Target, a helix-turn-helix transcriptional regulator from Oceanospirillales (possibly a single domain of it): MNEPTNVQIINDNAGQPAFAVVPYSEWLKLSAHASDEALIPHEVVEIMVNKNVSLLSAWRRFKKLTQAEMGQRLNTTQAAVAQLEAVGNTPHEATLHRWANALNVSVDALRED

Starting binder, a nanobody (VHH): QVQLQESGGGLVQAGGSLRLSCAASGSISGAFLLGWYRQAPGKQRELVAAIVGRHLKYYANSVKGRFTISRDNAANTVYLQMNSLKPEDTAVYYCNVKRVGPDGSFIDYWGQGTQVTVSS

Computed backbone of the complex, before any changes:
């Protein structure tokens, strides 16, 4: 049986949030999840290395989507998908969230930084 | 231009541990992928472990749970902690740094390799 998470926000002198107080058991869960154990599937890395493509392109290919199909999910063009997933491109955080939703994966699995 | 030098290989009994190090002559903090490959005699070179970008980690199924990849950006060094070693882990281990070049293509830097031999 899961209990609700109670979080208390403590503001700084400027009235901005500075700290969040969480139950220790929830902190342990968050800390374990936020550890350096963010893993990606074998097949995604294999695509990246063997086809010399970006992480975003590898995930799309792993999900068996064409760039056009990905564009439909993102409400954009195939050309825009191609530009966004080009090697060396650094998509904005908002773009990564849209891709994560369209691919049904965690945004952490798409974040190279 | 980055030069890579592996160290930490050697002869170890099955069940033992080794820690491989890969010293880079330049910064590794901007690398697209930091990897350890291995090549056994008569076999193709295979990816064993990798760090993609800053934090995403990959391990081959044959080493998952036994090997740990890590890095120290201040020392420009990549590590591979190898525990519970098996004779099947015997290979030359190569460090790889993959960067994105100015034209968006990948540039691979390879070390010369370090021999790991696991005796039964």
């Amino acid at each position: 049986m899961n209990e609700p998470t109670n979080v208390q926000i403590i503001n700084d002198n400027a009235g901005q949030p500075a700290f969040a107080v969480v139950p220790y058991s929830e902190w342990l869960k968050l800390s374990a999840h936020a550890s350096d154990e963010a893993l990606i599937p074998h097949e995604v890395v294999e695509i990246m290395v063997n086809k010399n493509v970006s992480l975003l392109s590898a995930w799309r290919r792993f999900k068996k989507l064409t760039q056009a199909e990905m564009g439909q999910r993102l409400n954009t063009t195939q050309a825009a998908v191609a530009q966004l997933e080009a090697v060396g491109n650094t998509p904005h955080e908002a773009t990564l969230h849209r891709w994560a939703n369209a691919l049904n994966v965690s945004v952490d699995a798409l974040r190279e930084d | 231009q980055v030069q890579l030098q592996e160290s930490g290989g050697g002869l170890v009994q099955a069940g033992g541990s080794l820690r491989l190090s890969c010293a880079a002559s330049g910064s590794i903090s901007g690398a697209f992928l930091l990897g350890w490959y291995r090549q056994a005699p008569g076999k193709q070179r295979e990816l064993v472990a990798a760090i993609v970008g800053r934090h995403l980690k990959y391990y081959a199924n044959s080493v998952k749970g036994r090997f740990t990849i890590s890095r120290d950006n201040a020392a420009n060094t990549v590590y591979l902690q190898m525990n519970s070693l098996k004779p099947e882990d015997t290979a030359v281990y190569y460090c790889n740094v993959k960067r994105v070049g100015p034209d968006g293509s990948f540039i691979d830097y390879w070390g010369q390799g370090t021999q790991v031999t696991v005796s039964s």

The site combines helical and loop residues of the target. It includes a largely hydrophobic stretch (L39, I40, V45, M48, V49), loop residues N52, V53 and V87, and a charged segment near the C-terminus (D108, R111, E112). The starting nanobody meets it mainly through CDR2, with F32 from CDR1 and V100 and F106 from CDR3. Each chain is numbered sequentially, with no antibody numbering scheme.

All structures and binding outcomes here are computed predictions, and none comes from an assay. Each mutant is built on the incumbent, the best design so far, and compared with it.

## Mutant 1: K57T

Binder K57, in CDR2, pairs backbone to backbone with target A38 and I40. K57T is annotated as strongly affinity-enhancing in the prediction and becomes the incumbent.

The pose shifts, and T57 only grazes target H42 and V45. Binder F32 leaves target M48 for N52, V53 and V87, while binder V52 loses target I40. The gain probably comes from the new seating as a whole, since threonine itself touches so little.

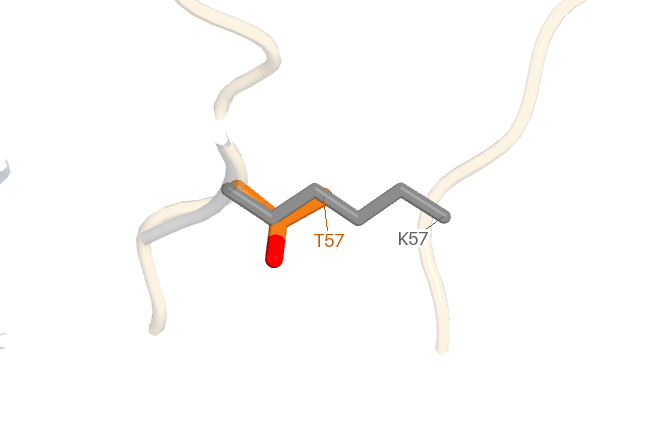
K57T, with the old binder laid onto the new pose, the old side chain gray and the new one orange; target residues, blue in these close-ups, are too distant to be drawn here. Dashes in these pictures mark polar contacts in a single prediction; the text counts only contacts that most of the models share.

## Mutant 2: Y59L

Binder Y59, in CDR2, hydrogen-bonds through its backbone to target H42. With Y59L, predicted affinity for the target is maintained, and the incumbent stays.

L59 makes the same bond. A main-chain contact needs no particular side chain, which may be why the ring is dispensable.

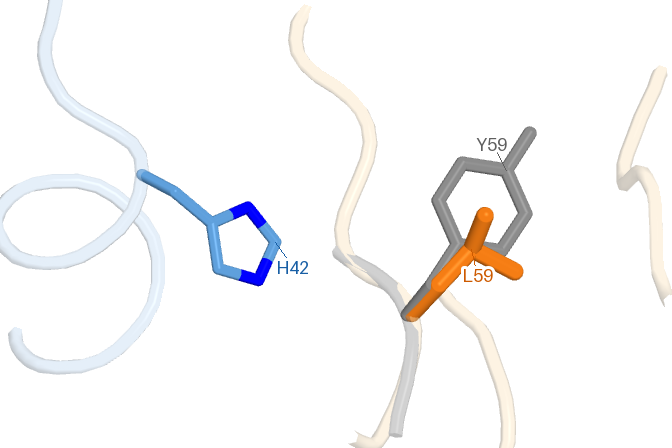
Y59L with target H42.

## Mutant 3: Y59R

The same binder tyrosine, with its backbone bond to target H42, now becomes arginine. The computed result is that Y59R seems not to matter for binding, and Y59 is kept.

R59 merely brushes target H42. Aromatic, aliphatic and charged residues all fare alike here, suggesting that neither the side chain nor the backbone bond contributes much.

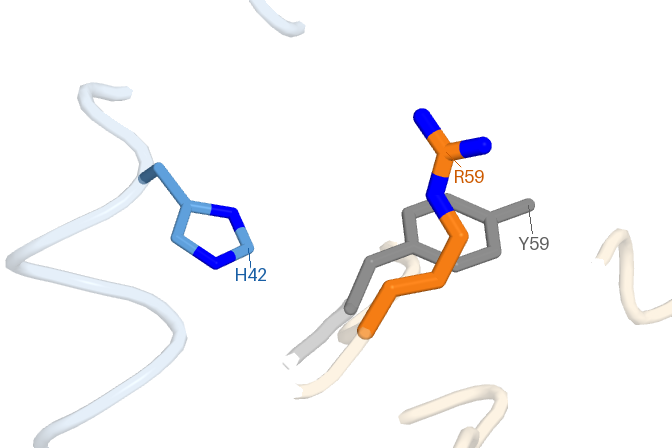
Y59R with target H42.

## Mutant 4: F32Y

Binder F32, in CDR1, rests against target N52, V53 and V87. Should F32Y be made, recognition of the target is predicted to deteriorate sharply. The edit is dropped.

The mutant cannot be placed on the target with confidence, so it has no reliable contacts to read. Tyrosine adds only a hydroxyl, and a plausible inference is that this partly hydrophobic spot has trouble accommodating a polar tip.

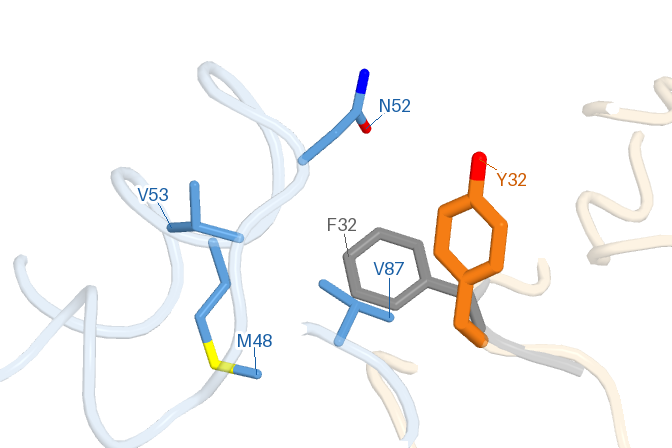
F32Y, laid onto the earlier design's pose, with target M48, N52, V53 and V87.

## Mutant 5: K98T

Binder K98, in CDR3, lies against target N52. K98T is annotated as affinity-lowering in the model and is not carried forward.

T98 has no lasting contact with the target. Binder H55 gains a hydrogen bond to target D36, but this does not appear to compensate. Threonine is probably too short to reach the loop that lysine touches.

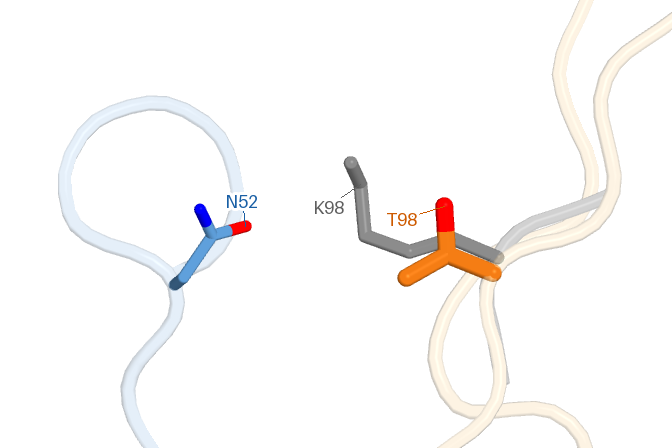
K98T with target N52.

## Mutant 6: I107T

Binder I107, in CDR3, makes no consistent contact with the target. With I107T, predicted affinity improves, and this mutant becomes the incumbent.

T107 also stays off the target, so the contacts do not explain the gain. An indirect effect on CDR3, where neighboring F106 sits at the interface, is possible but speculative.

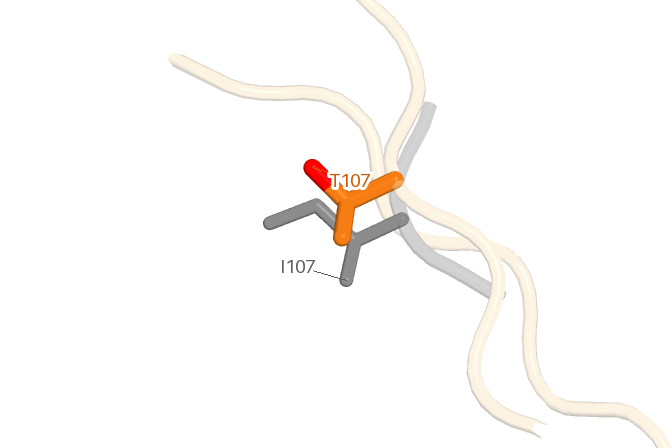
I107T, with no target residue near enough to be drawn.

## Mutant 7: F32V

This edit puts a small, branched side chain in place of binder F32, whose ring lies on target N52, V53 and V87. In the model, F32V seems to hurt binding badly, and F32 is retained.

The pose moves, leaving V32 in only faint contact with target M48 and E112. Binder L33, L47 and V52 all lose target V49, though CDR2 picks up target L55, A109 and D113. Hydrophobicity alone appears insufficient at position 32, where the bulk of the ring probably holds the pose.

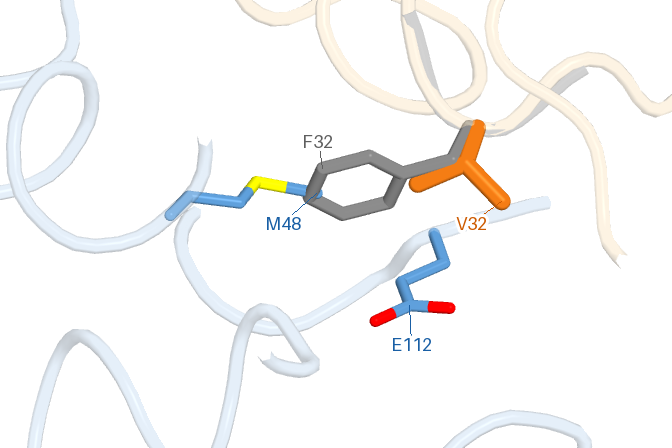
F32V, with the old binder laid onto the new pose, beside target M48 and E112.

## Mutant 8: G53P

Binder G53, in CDR2, just grazes target E112. Should G53P be made, recognition of the target is expected to improve. The mutant takes over as the incumbent.

P53 sits against target M48 and E112. Next to it, binder R54 gains a salt bridge to target D36, contact with I40 and a hydrogen bond to the D108 backbone. Some packing is given up, including binder V52 on target V49 and binder L56 on target M48. Proline adds nonpolar surface and restricts the backbone, which may hold the loop in a shape that presents the arginine well.

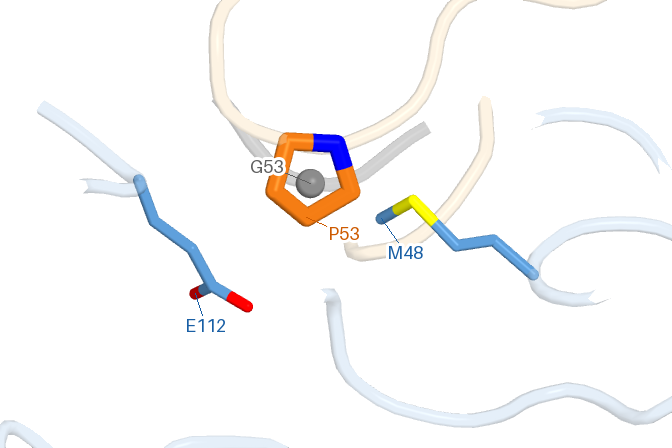
G53P with target M48 and E112.

## Mutant 9: L33K

Binder L33, in CDR1, has only marginal contact with target V49. L33K is annotated as affinity-enhancing in the prediction, and it is carried forward as the incumbent.

K33 lies along target V49 and hydrogen-bonds both to that residue's backbone and to target N52. Binder A50 and V52 also settle onto V49. Lysine seems to suit this boundary between helix and loop because its carbon chain can cover the valine while its amine reaches polar acceptors.

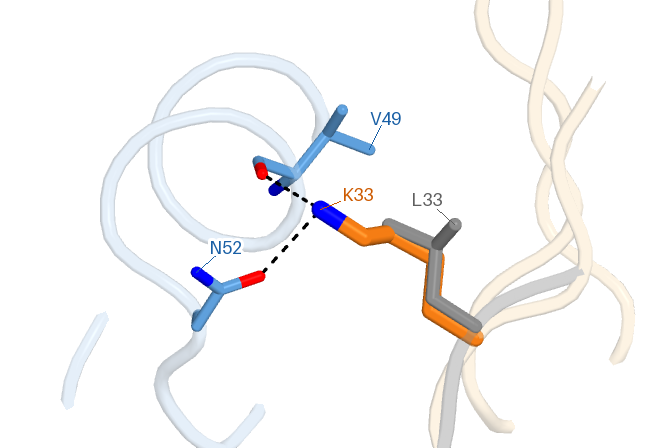
L33K with target V49 and N52.

## Mutant 10: L56N

Binder L56, in CDR2, nestles against target I40 and V45. With L56N, predicted affinity is much worse, and the incumbent stands.

N56 keeps target V45 but loses I40, and binder K33 no longer lies against target V49. Asparagine is near leucine in size, so the likely cost is placing a polar amide on a hydrophobic patch.

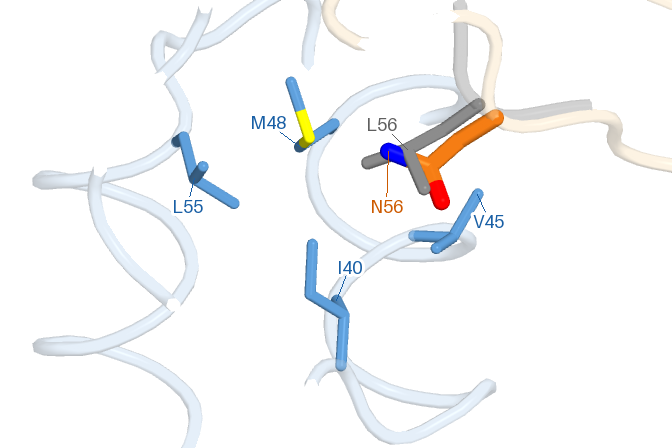
L56N with target I40, V45, M48 and L55.

## Mutant 11: R54H

Binder R54, in CDR2, forms a salt bridge with target D36, lies against I40 and E112, and hydrogen-bonds to the backbone of D108, R111 and E112. The prediction is that R54H seems to hurt binding, so arginine stays.

H54 still bonds to the backbone of target R111 and E112, and packs against both and against L55. The links to target D36, I40 and D108 are gone, and binder P53 comes off target E112. Histidine, shorter and mostly neutral, probably cannot span this acidic region as arginine does.

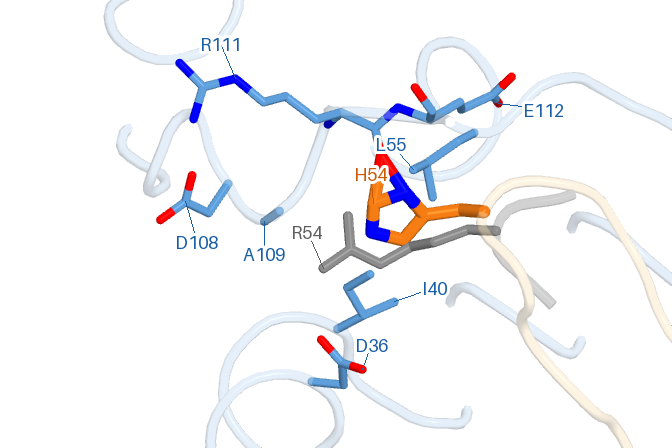
R54H with target D36, I40, L55, D108, R111 and E112.

## Mutant 12: Y58F

Binder Y58, in CDR2, covers target E46 and V49. Should Y58F be made, recognition of the target is predicted to continue essentially unaltered. The incumbent keeps its tyrosine.

F58 covers the same residues. The hydroxyl appears to add little in this pose.

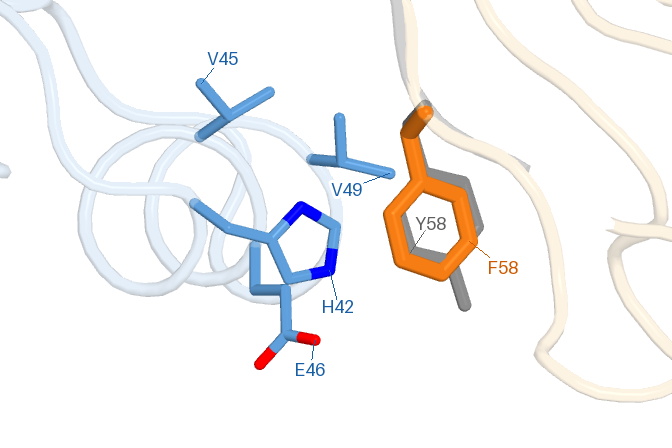
Y58F with target H42, V45, E46 and V49.

## Mutant 13: F32Y

F32Y is tried again, now on an incumbent that has acquired L33K/G53P/I107T. Binder F32 still rests on target N52, V53 and V87. The mutant is annotated as affinity-lowering in the model and is set aside.

This time Y32 has a readable pose, hydrogen-bonding to the backbone of target M48 and V53 and lying against N52 and V87. It no longer packs against target V53, and binder K33 loses its packing on target V49. The penalty is milder than before, but accommodating the hydroxyl still seems to cost more than the new bonds return.

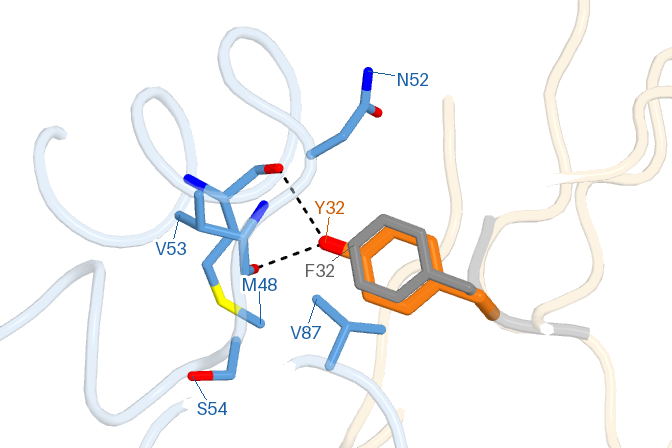
F32Y with target M48, N52, V53, S54 and V87.

## Mutant 14: Y58M

Binder Y58, which lies over target E46 and V49, is exchanged for a flexible, nonaromatic residue. With Y58M, predicted affinity is maintained, and the incumbent is unchanged.

M58 reaches the same target residues. Together with Y58F, this suggests that a sizeable, mostly nonpolar side chain is enough here, with or without a ring.

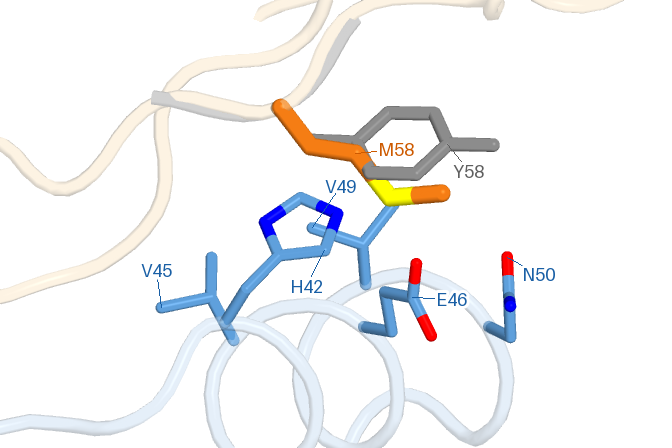
Y58M with target H42, V45, E46, V49 and N50.

## Mutant 15: K33I

Binder K33 lies along target V49 and hydrogen-bonds to its backbone and to target N52. As modelled, K33I seems to hurt binding severely, and lysine is kept.

I33 only skims target M48, V49 and N52. Binder A50 and V52 come off V49, although binder L47 gains it and binder Y58 gains target H42. Like the original leucine, isoleucine has no side-chain donor and less reach than lysine, which probably explains why both do worse.

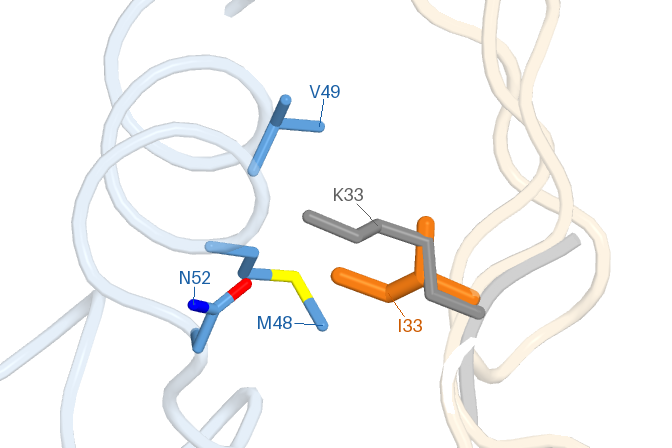
K33I with target M48, V49 and N52.

## Mutant 16: P53D

Binder P53 sits against target M48 and E112. Should P53D be made, recognition of the target is expected to deteriorate. Proline remains in the incumbent.

D53 loses target M48 and brings its negative charge close to that of target E112. Binder R54 also loses target I40 and its bond to the D108 backbone, both gained with proline. Charge repulsion and a looser loop probably both contribute.

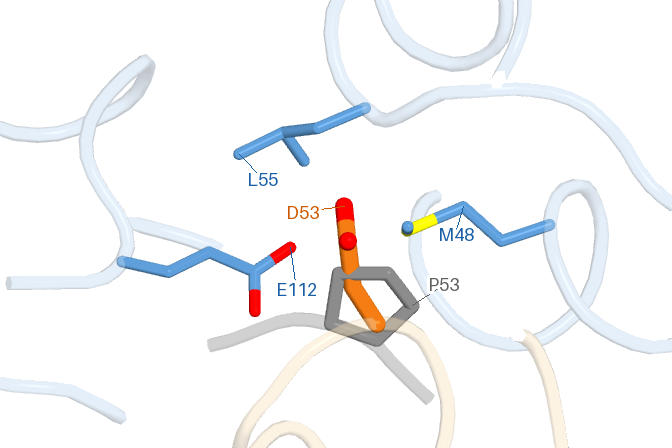
P53D with target M48, L55 and E112.

## Mutant 17: L56F

Binder L56, resting on target I40 and V45, becomes a larger, aromatic residue. L56F is annotated as affinity-lowering in the prediction and is not adopted.

F56 keeps those contacts and extends to target M48 and L55, but binder K33 and A50 lose their packing on target V49. The ring may prop the neighboring surfaces apart. Read alongside L56N, this suggests that position 56 needs both nonpolar character and a moderate size.

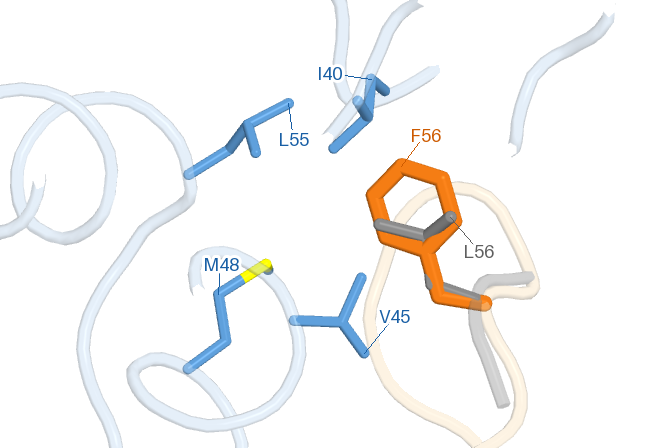
L56F with target I40, V45, M48 and L55.

## Overall best design

The best design carries L33K/G53P/K57T/I107T. It is predicted to bind far better than the start, and its interface is modelled with confidence.

Final sequence: QVQLQESGGGLVQAGGSLRLSCAASGSISGAFKLGWYRQAPGKQRELVAAIVPRHLTYYANSVKGRFTISRDNAANTVYLQMNSLKPEDTAVYYCNVKRVGPDGSFTDYWGQGTQVTVSS

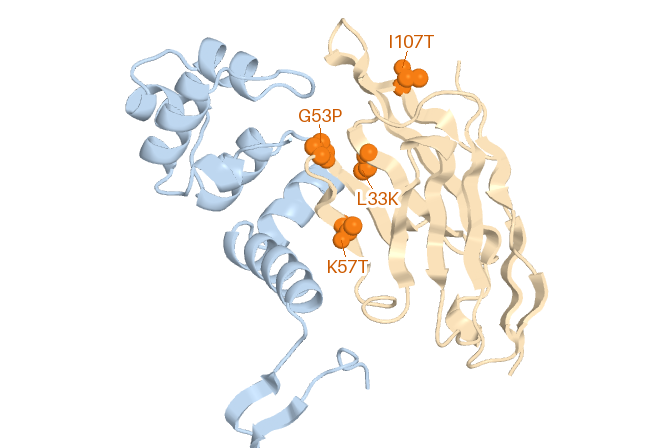
The whole final complex, with the target pale blue, the binder pale orange and the side chains that differ from the start as orange spheres.

## What the target wants

The predictions favor a binder that covers the hydrophobic surface at target I40, V45, M48 and V49 and is anchored on both sides of it. Binder L56 supplies a medium-sized aliphatic side chain to that surface, supported by A50, V52 and P53.

On one side, the preference is for phenylalanine at binder 32 against target N52, V53 and V87, and a long hydrogen-bond donor, lysine, at binder 33 beside target V49 and N52. Lysine is also favored over threonine at binder 98. Binder V100 and F106 add packing on target V87, though neither is varied here.

On the other side, the predictions favor a rigid proline at binder 53 followed by an arginine that reaches target D36 and the backbone of D108, R111 and E112. Threonine is favored at binder 57, apparently through the pose, and at binder 107, for reasons the contacts do not reveal. Binder 58 accepts each of the sizeable, mostly nonpolar residues tried, and binder 59 is more permissive still.

The predictions disfavor a smaller or hydroxyl-bearing residue at binder 32, a branched aliphatic at 33, an acid at 53 next to target E112, histidine at 54, and a polar or oversized residue at 56. New contacts at an edited position do not guarantee a predicted gain, particularly when packing on target V49 is lost in exchange.